# Nanobody recognition of sigma-70 region 4

The target is region 4 of sigma-70 from Paludibacter jiangxiensis.

Target sequence: MLQKHPKAMETTKRKSKKKAVIQRNTYTADQRAKARRYYLMGLNLQEISILLDNAPVRTIEKWQIKEQWAALREIEPIKARALSLQAAGKSYTEIAETLSINRTTVWRYLKQAKSTDKM

Starting nanobody, numbered sequentially along the chain: EVQLVESGGGLVQPGGSLRLSCAASDYSFIINLAGWYRQAPGKGREFVAAISSSGQTFYADSVKGRFTISRDNSKNTVYLQMNSLRAEDTAVYYCAAAIEGYPDGVYWGQGTQVTVSS

A model of the two together, with the target as the first chain:
């Protein structure tokens, strides 16, 4: 068995063959919103691609950058915690101290949450 | 109204096991993705595992081979079986879900404490 490190073997392993699964790349706003929620739940772009029927990772990455999903994911659990503390009767000041954020930020998070009454 | 209720947390010795449950308040909700997350004191919330409506599973590298996520669609319940627990698994564990027809965000449970201590 004479294996002399042929570079040509690496080119045959490139995953370009998998891209033939995606025949059309038109994506609705609904599919983009699903991808955003999956990202907020911590999935990486490849995992999101799987759930969107192998949507191209590059397309999902463009959405993630344009809509700043990384920043949204950082604040999502803090906003959820602020809502829980308010429901438990905590003041904005107490919430701010508990979460180590400004009272103005607490007010903004809770104001945004009140607009979700349609849930 | 969507509500997620976690249960099954507790104190366990290293090497032990726990099973967490997360139940949705209404069986009519279709959960597109459900997941488990954890937050240790002084740290950010960390992804642990997720399961799709079709049963596809995803795991953080730190828990692969030790934790198993599953779901029972008839009860709208998601489970996290945690085996071979270690001290670094100590955290509050939260479940979360993306629900069909509810586009505005992710729904989170209140959390359940898991403590691994000898």
């Amino acid at each position: 068995m004479l294996q002399k490190h042929p570079k040509a073997m690496e080119t045959t392993k490139r995953k370009s063959k998998k891209k033939a699964v995606i025949q059309r790349n038109t994506y609705t706003a609904d599919q983009r919103a699903k991808a955003r929620r999956y990202y907020l739940m911590g999935l990486n772009l490849q995992e999101i691609s799987i759930l969107l029927d192998n949507a191209p990772v590059r397309t999902i990455e463009k959405w993630q950058i344009k809509e700043q999903w990384a920043a949204l994911r950082e604040i999502e659990p803090i906003k959820a915690r602020a809502l829980s503390l308010q429901a438990a009767g905590k003041s904005y000041t107490e919430i701010a101290e508990t979460l180590s954020i400004n009272r103005t930020t607490v007010w903004r998070y809770l104001k945004q949450a009140k607009s979700t009454d349609k849930m | 109204e969507v509500q997620l209720v976690e249960s099954g947390g507790g104190l366990v010795q290293p090497g032990g096991s726990l099973r967490l449950s997360c139940a949705a308040s209404d069986y009519s909700f279709i959960i597109n993705l459900a997941g488990w997350y954890r937050q240790a004191p002084g740290k950010g919330r960390e992804f642990v595992a997720a399961i799709s409506s079709s049963g596809q599973t995803f795991y953080a590298d730190s828990v692969k081979g030790r934790f198993t996520i599953s779901r029972d669609n008839s009860k709208n319940t998601v489970y996290l079986q945690m085996n071979s627990l270690r001290a670094e698994d100590t955290a509050v564990y939260y479940c979360a879900a993306a629900i069909e027809g509810y586009p505005d965000g992710v729904y989170w449970g209140q959390g359940t404490q898991v403590t691994v201590s000898s």

All structures and effects described here are computational predictions, judged at the binding interface rather than measured.

Trial 1. Together, the CDR3 substitutions A97L, A98G, I99L and Y102S are predicted to impair binding. In the parent, A98 rests against target R37, while I99 and Y102 hydrogen-bond to it through their backbones. The replacements only graze R37, and binder W108 loses its hold on target E76 and A80. The loop seems to loosen, though no single substitution can be blamed.

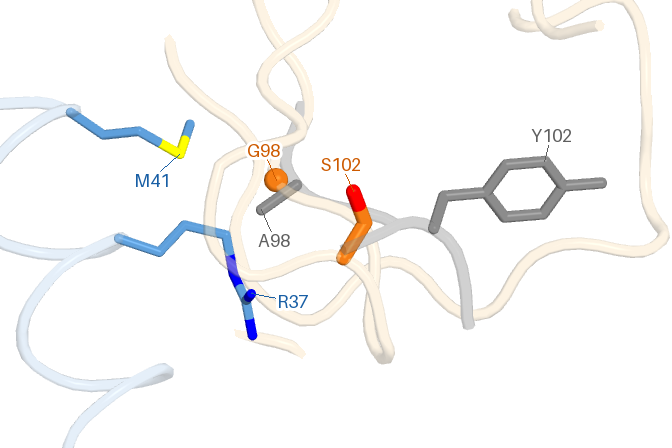
A98G and Y102S near target R37 and M41, with the old binder laid onto the new pose; old side chains are gray, new ones orange and target residues blue. Throughout, dashed lines are the polar contacts of just the one model drawn; the discussion ignores those that don't recur across predictions.

Trial 2. G35R in CDR1 is expected to reduce affinity sharply. The glycine lies just within reach of target M41, and with arginine the model finds no reliable pose. A long, charged side chain probably cannot fit there in this orientation.

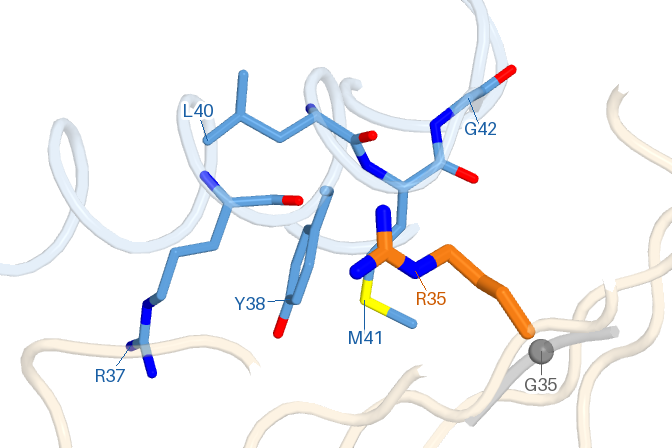
G35R laid onto the parent's pose, beside target R37, Y38, L40, M41 and G42.

Trial 3. D104R in CDR3 is expected to enhance affinity greatly, and the variant becomes the parent. The aspartate hardly meets the target, whereas the arginine forms a salt bridge with target D30 and lies against target R37, despite their like charges. Binder A96 and A98 now pack on target M41, and binder E100 on K34, although framework Y37 lets go of M41. The longer reach and new ion pair plausibly outweigh the repulsion.

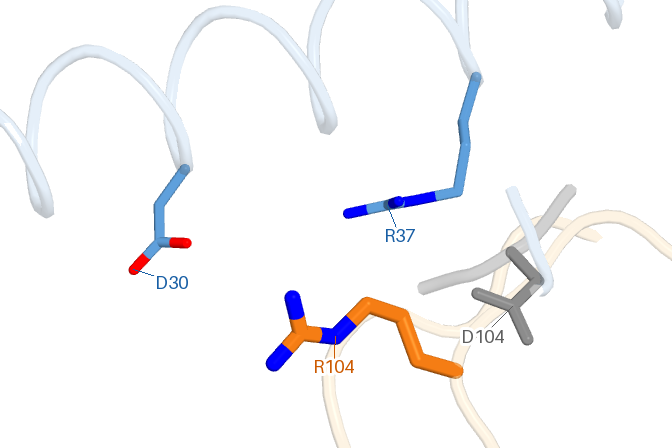
D104R with target D30 and R37, the old binder laid onto the new pose.

Trial 4. With L33M in CDR1, the nanobody is far less likely to bind, by the model. The parent's leucine nestles among target Y38, M41, L43 and L51, but methionine yields no dependable complex. Both are hydrophobic, so this patch may need leucine's compact, branched shape.

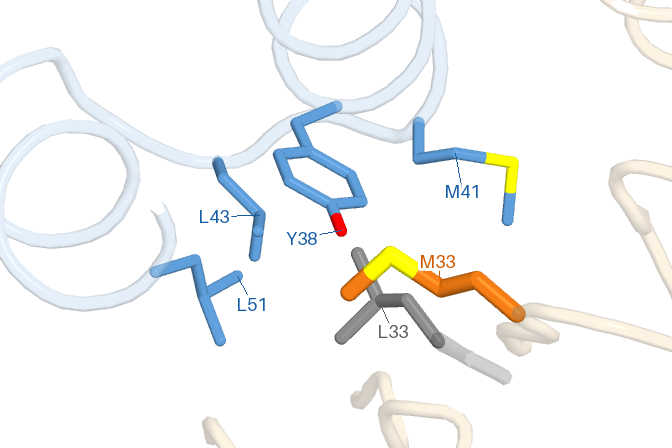
L33M among target Y38, M41, L43 and L51.

Trial 5. V106W in CDR3 is predicted to impair binding severely. Valine fits against target R37, L40 and M41, and the tryptophan variant has no credible placement. With the rest of this parent unchanged, the large indole ring seems hard to accommodate.

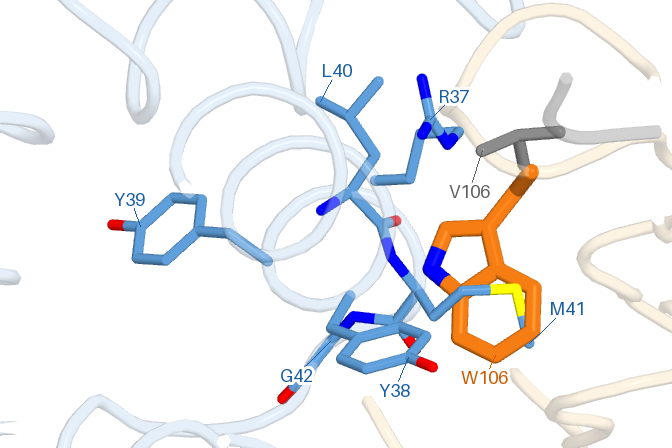
V106W laid onto the parent's pose, beside target residues R37 through G42.

Trial 6. A98G, this time alone, is expected to reduce affinity steeply. The alanine touches target Y38 and M41, and without its methyl group no convincing pose emerges. Glycine may both leave a gap and make CDR3 too flexible.

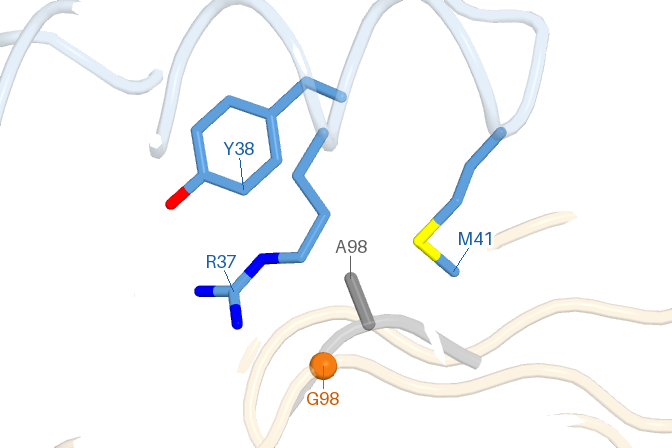
A98G near target R37, Y38 and M41.

Trial 7. A98D leaves predicted affinity about the same, and the parent is kept. Aspartate retains contact with target Y38 and forms a salt bridge with target R37. As the pose shifts, binder Y37 regains M41 and binder Y94 hydrogen-bonds to target R81. However, binder E100 loses its own bridge to R37 and its contact with K34, and binder A96 leaves M41. One ion pair appears to be traded for another.

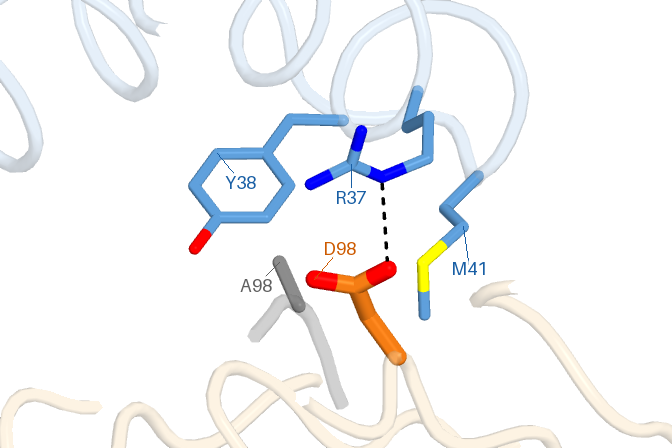
A98D near target R37, Y38 and M41.

Trial 8. The combination of G35R, A96V, A97L and E100G is much less likely to bind, by the model. The nanobody docks differently, with R35 forming a salt bridge to target E47 and a hydrogen bond to the backbone of G42. None of the three new CDR3 residues keeps a steady contact, so the parent's interactions from A96 to M41 and from E100 to K34 and R37 disappear. The arginine's new partners seem poor compensation.

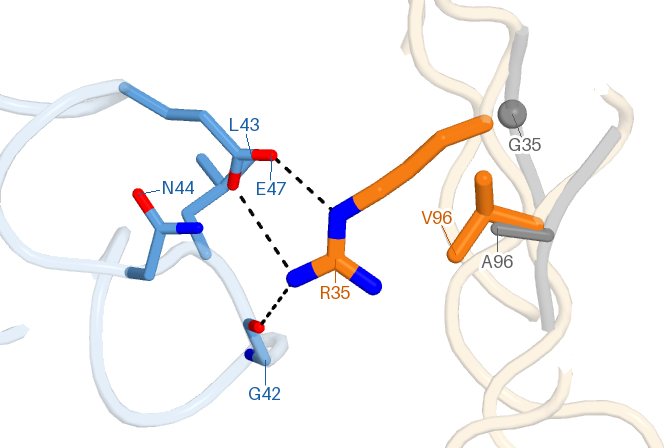
G35R and A96V with target G42, L43, N44 and E47, the old binder laid onto the new pose.

Trial 9. I30S, A98D, Y102L and V106W together are predicted to improve binding, and all four pass into the new parent. Binder positions 30 and 102 make no lasting contact before or after. D98 pairs with target R37, replacing binder E100 there. W106 keeps valine's contacts with R37, L40 and M41 and extends to E76, P77 and A80 on a second target helix. In the shifted pose, framework Q3 reaches target A87 and A88, and binder Y37 again hydrogen-bonds to the M41 backbone.

Neither A98D nor V106W helped alone. Since A98D shifts the pose by itself, it may make room for the tryptophan, but contributions from the other two substitutions cannot be excluded.

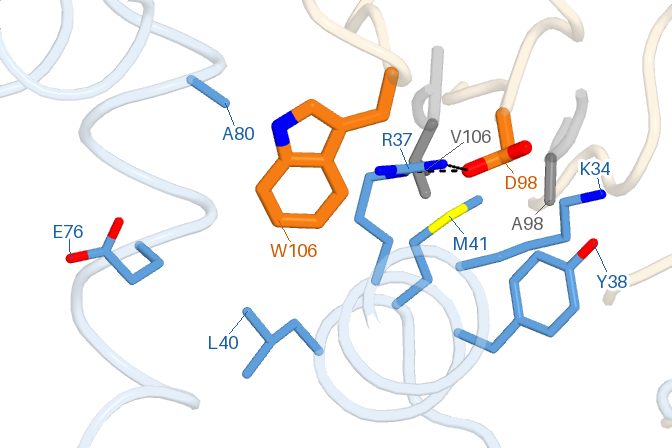
V106W and A98D with target K34, R37, Y38, L40, M41, E76 and A80.

Trial 10. A large drop in affinity is expected from L33D, F58Y, E100K and W106F. No trustworthy pose remains, and several causes are plausible. Binder position 33 brings a charge to the hydrophobic patch of target Y38, M41 and L43, while position 58 adds a hydroxyl near L43, E47 and L51. Lysine at 100 would repel target K34, the glutamate's partner in this parent, and phenylalanine at 106 offers less surface than tryptophan.

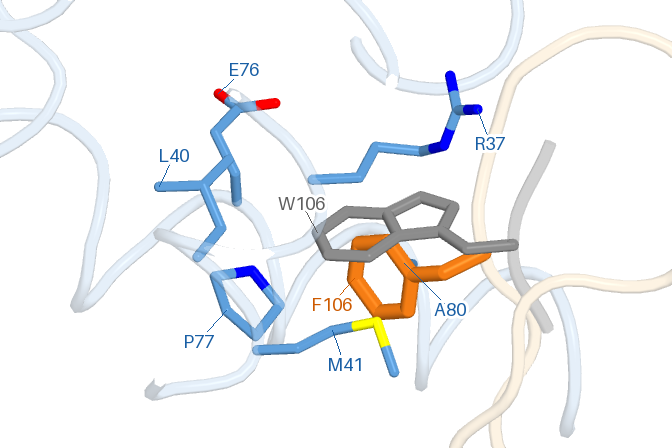
W106F laid onto the parent's pose, beside target R37, L40, M41, E76, P77 and A80.

Trial 11. A96T in CDR3 is predicted to impair binding greatly. Threonine packs on target M41, which alanine only brushes in this parent. Binder L33 gains target L51, and framework R45 exchanges target P77 for I78 and the backbone of E74. These contacts do not explain so large a loss.

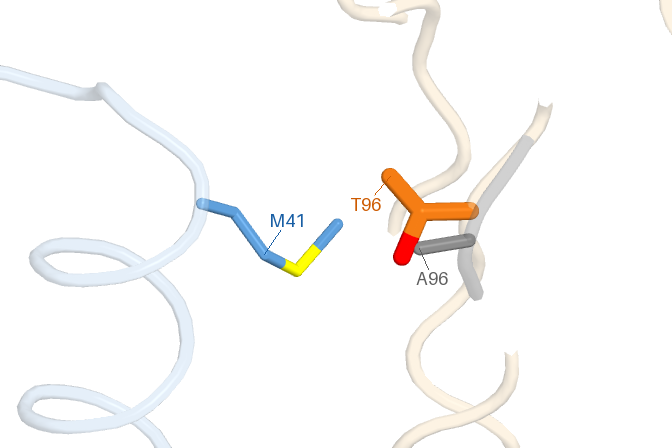
A96T beside target M41.

Trial 12. With N32D, Q56R, R104E and W106F, the design is far less likely to bind, by the model. Binder D32 gains a salt bridge to target K34 and a hydrogen bond to Y38, and binder R56 packs on I50 and L51. But E104 abandons target L83 and S84, where the arginine has settled in this parent. F106 retains only L40, M41 and P77, and framework Q3 loses A87 and A88. The losses, largely along the target helix running from E76 to A88, appear to outweigh the gains.

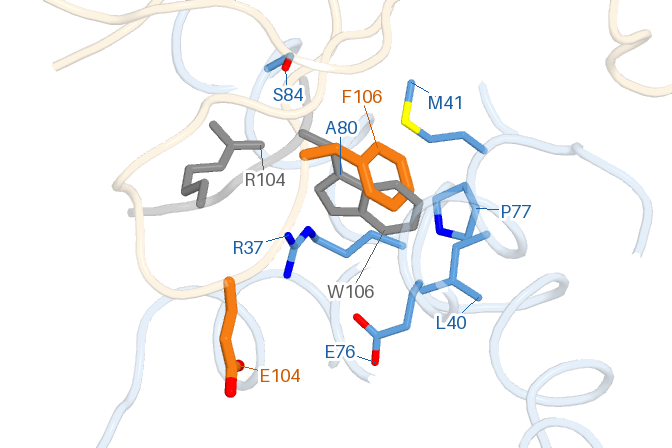
W106F and R104E with target R37, L40, M41, E76, P77, A80 and S84.

Trial 13. L33D, P103T, R104P and W106F are expected to reduce affinity heavily. The model cannot place this variant with confidence. The set again charges the hydrophobic position 33 and shrinks the ring at 106. It also moves a proline from 103, where it touches target M119, to 104, removing the side chain that hydrogen-bonds to target S84. Any of these could contribute.

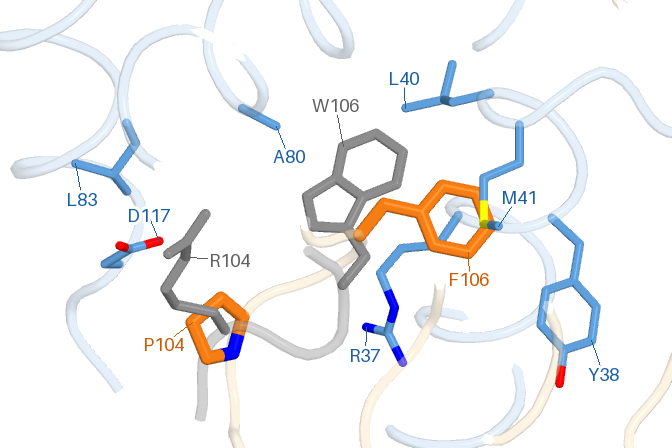
W106F and R104P laid onto the parent's pose, beside target R37, Y38, L40, M41, A80, L83 and D117.

Trial 14. Making L33P, Q56S, F58L and P103T at once is predicted to impair binding severely. The nanobody takes a different pose, in which P33 meets target L51 instead of Y38, M41 and L43. In CDR2, L58 moves from target L43, E47 and L51 to Q46 and I50, and S56 hydrogen-bonds to N54, while T103 in CDR3 loses M119. Both L33 and F58 cover target L43 in the parent, so replacing them together may release an anchor.

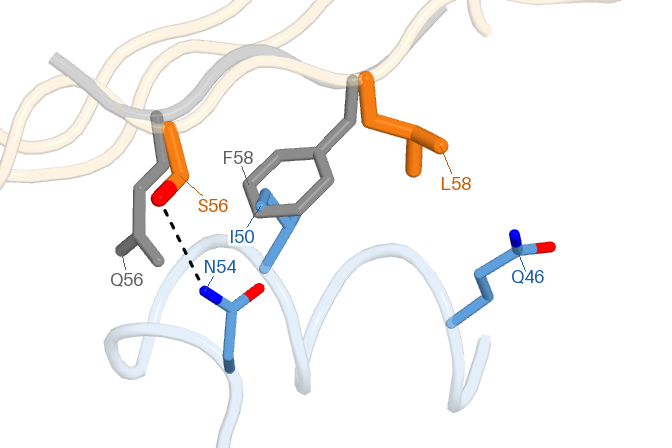
F58L and Q56S with target Q46, I50 and N54, the old binder laid onto the new pose.

Trial 15. Y107F in CDR3 is expected to leave affinity essentially unchanged, and the parent stays. Either ring only skims target S84, which suggests that the hydroxyl does little at the interface.

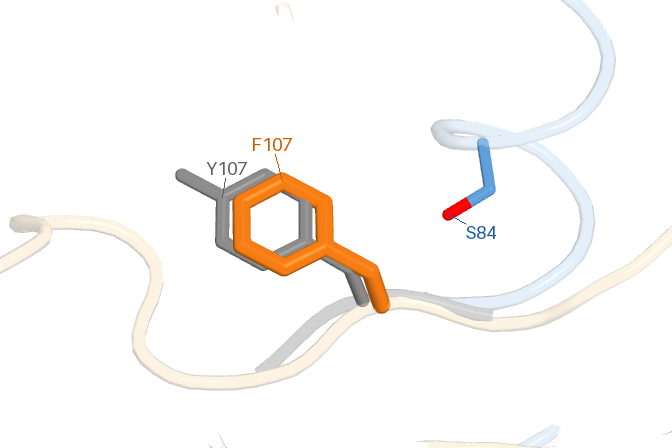
Y107F beside target S84.

Trial 16. S52I in CDR2 makes the nanobody less likely to bind, by the model. Isoleucine packs on target L51, which serine scarcely reaches, and binder D98 gains a hydrogen bond to Y38. However, binder F58 loses both L43 and L51. The added bulk seems to displace a more useful aromatic contact.

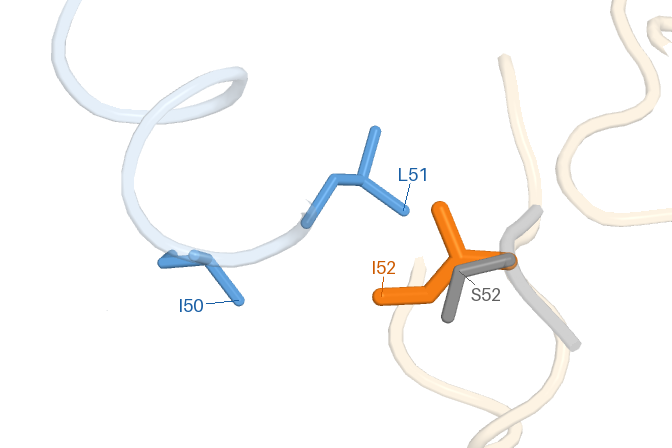
S52I beside target I50 and L51.

Trial 17. The reversion R104D is expected to reduce affinity. Arginine lies along target L83 and hydrogen-bonds to S84, whereas the shorter aspartate only grazes target R37, K118 and M119. Arginine is thus preferred in two backgrounds with different partners, so its reach and hydrogen bonding may matter more than any one salt bridge.

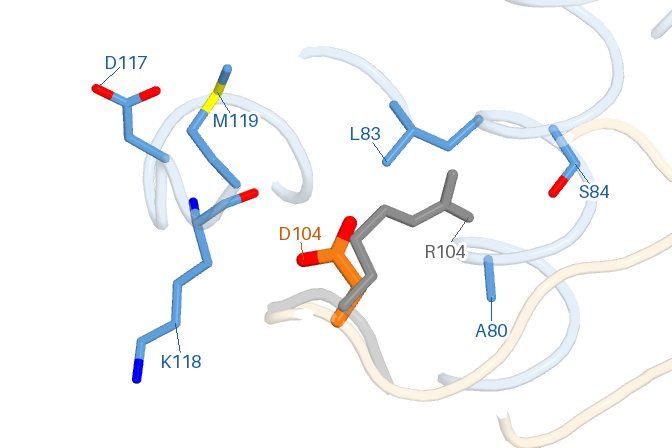
R104D with target A80, L83, S84, D117, K118 and M119.

The best design is that of trial 9, carrying I30S, A98D, Y102L, D104R and V106W. It is predicted to bind far better than the starting nanobody, with a confidently modelled interface.

Final sequence: EVQLVESGGGLVQPGGSLRLSCAASDYSFSINLAGWYRQAPGKGREFVAAISSSGQTFYADSVKGRFTISRDNSKNTVYLQMNSLRAEDTAVYYCAADIEGLPRGWYWGQGTQVTVSS

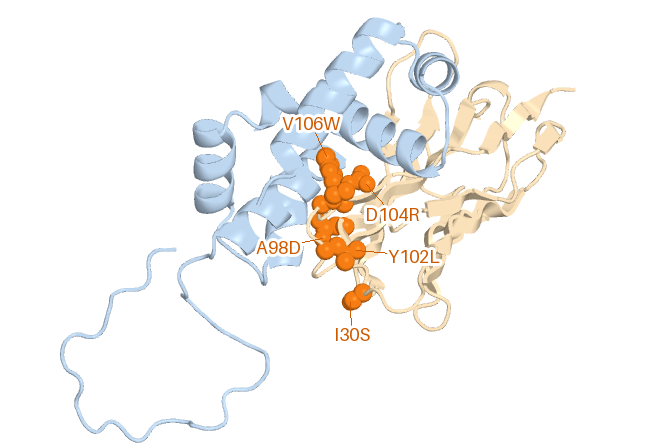
The whole final complex, with the target pale blue, the binder pale orange and side chains that differ from the start as orange spheres.

The predictions favor a binder that covers the target's hydrophobic patch at Y38, M41, L43 and L51, using leucine at binder position 33 and phenylalanine at 58, while binder Y37 hydrogen-bonds to the M41 backbone. Acidic residues at 98 and 100 complement target R37 and K34. Tryptophan at 106 links L40 and M41 to E76, P77 and A80, but is favored only with accompanying changes, probably including D98. Arginine at 104 reaches target L83 and S84, and framework Q3 and W108 extend the contact along that helix.

The predictions disfavor replacing binder L33, even with methionine, and placing arginine at 35, isoleucine at 52, threonine at 96, glycine at 98 or an acid at 104. New contacts offer little predicted benefit when they displace those already holding the two target surfaces.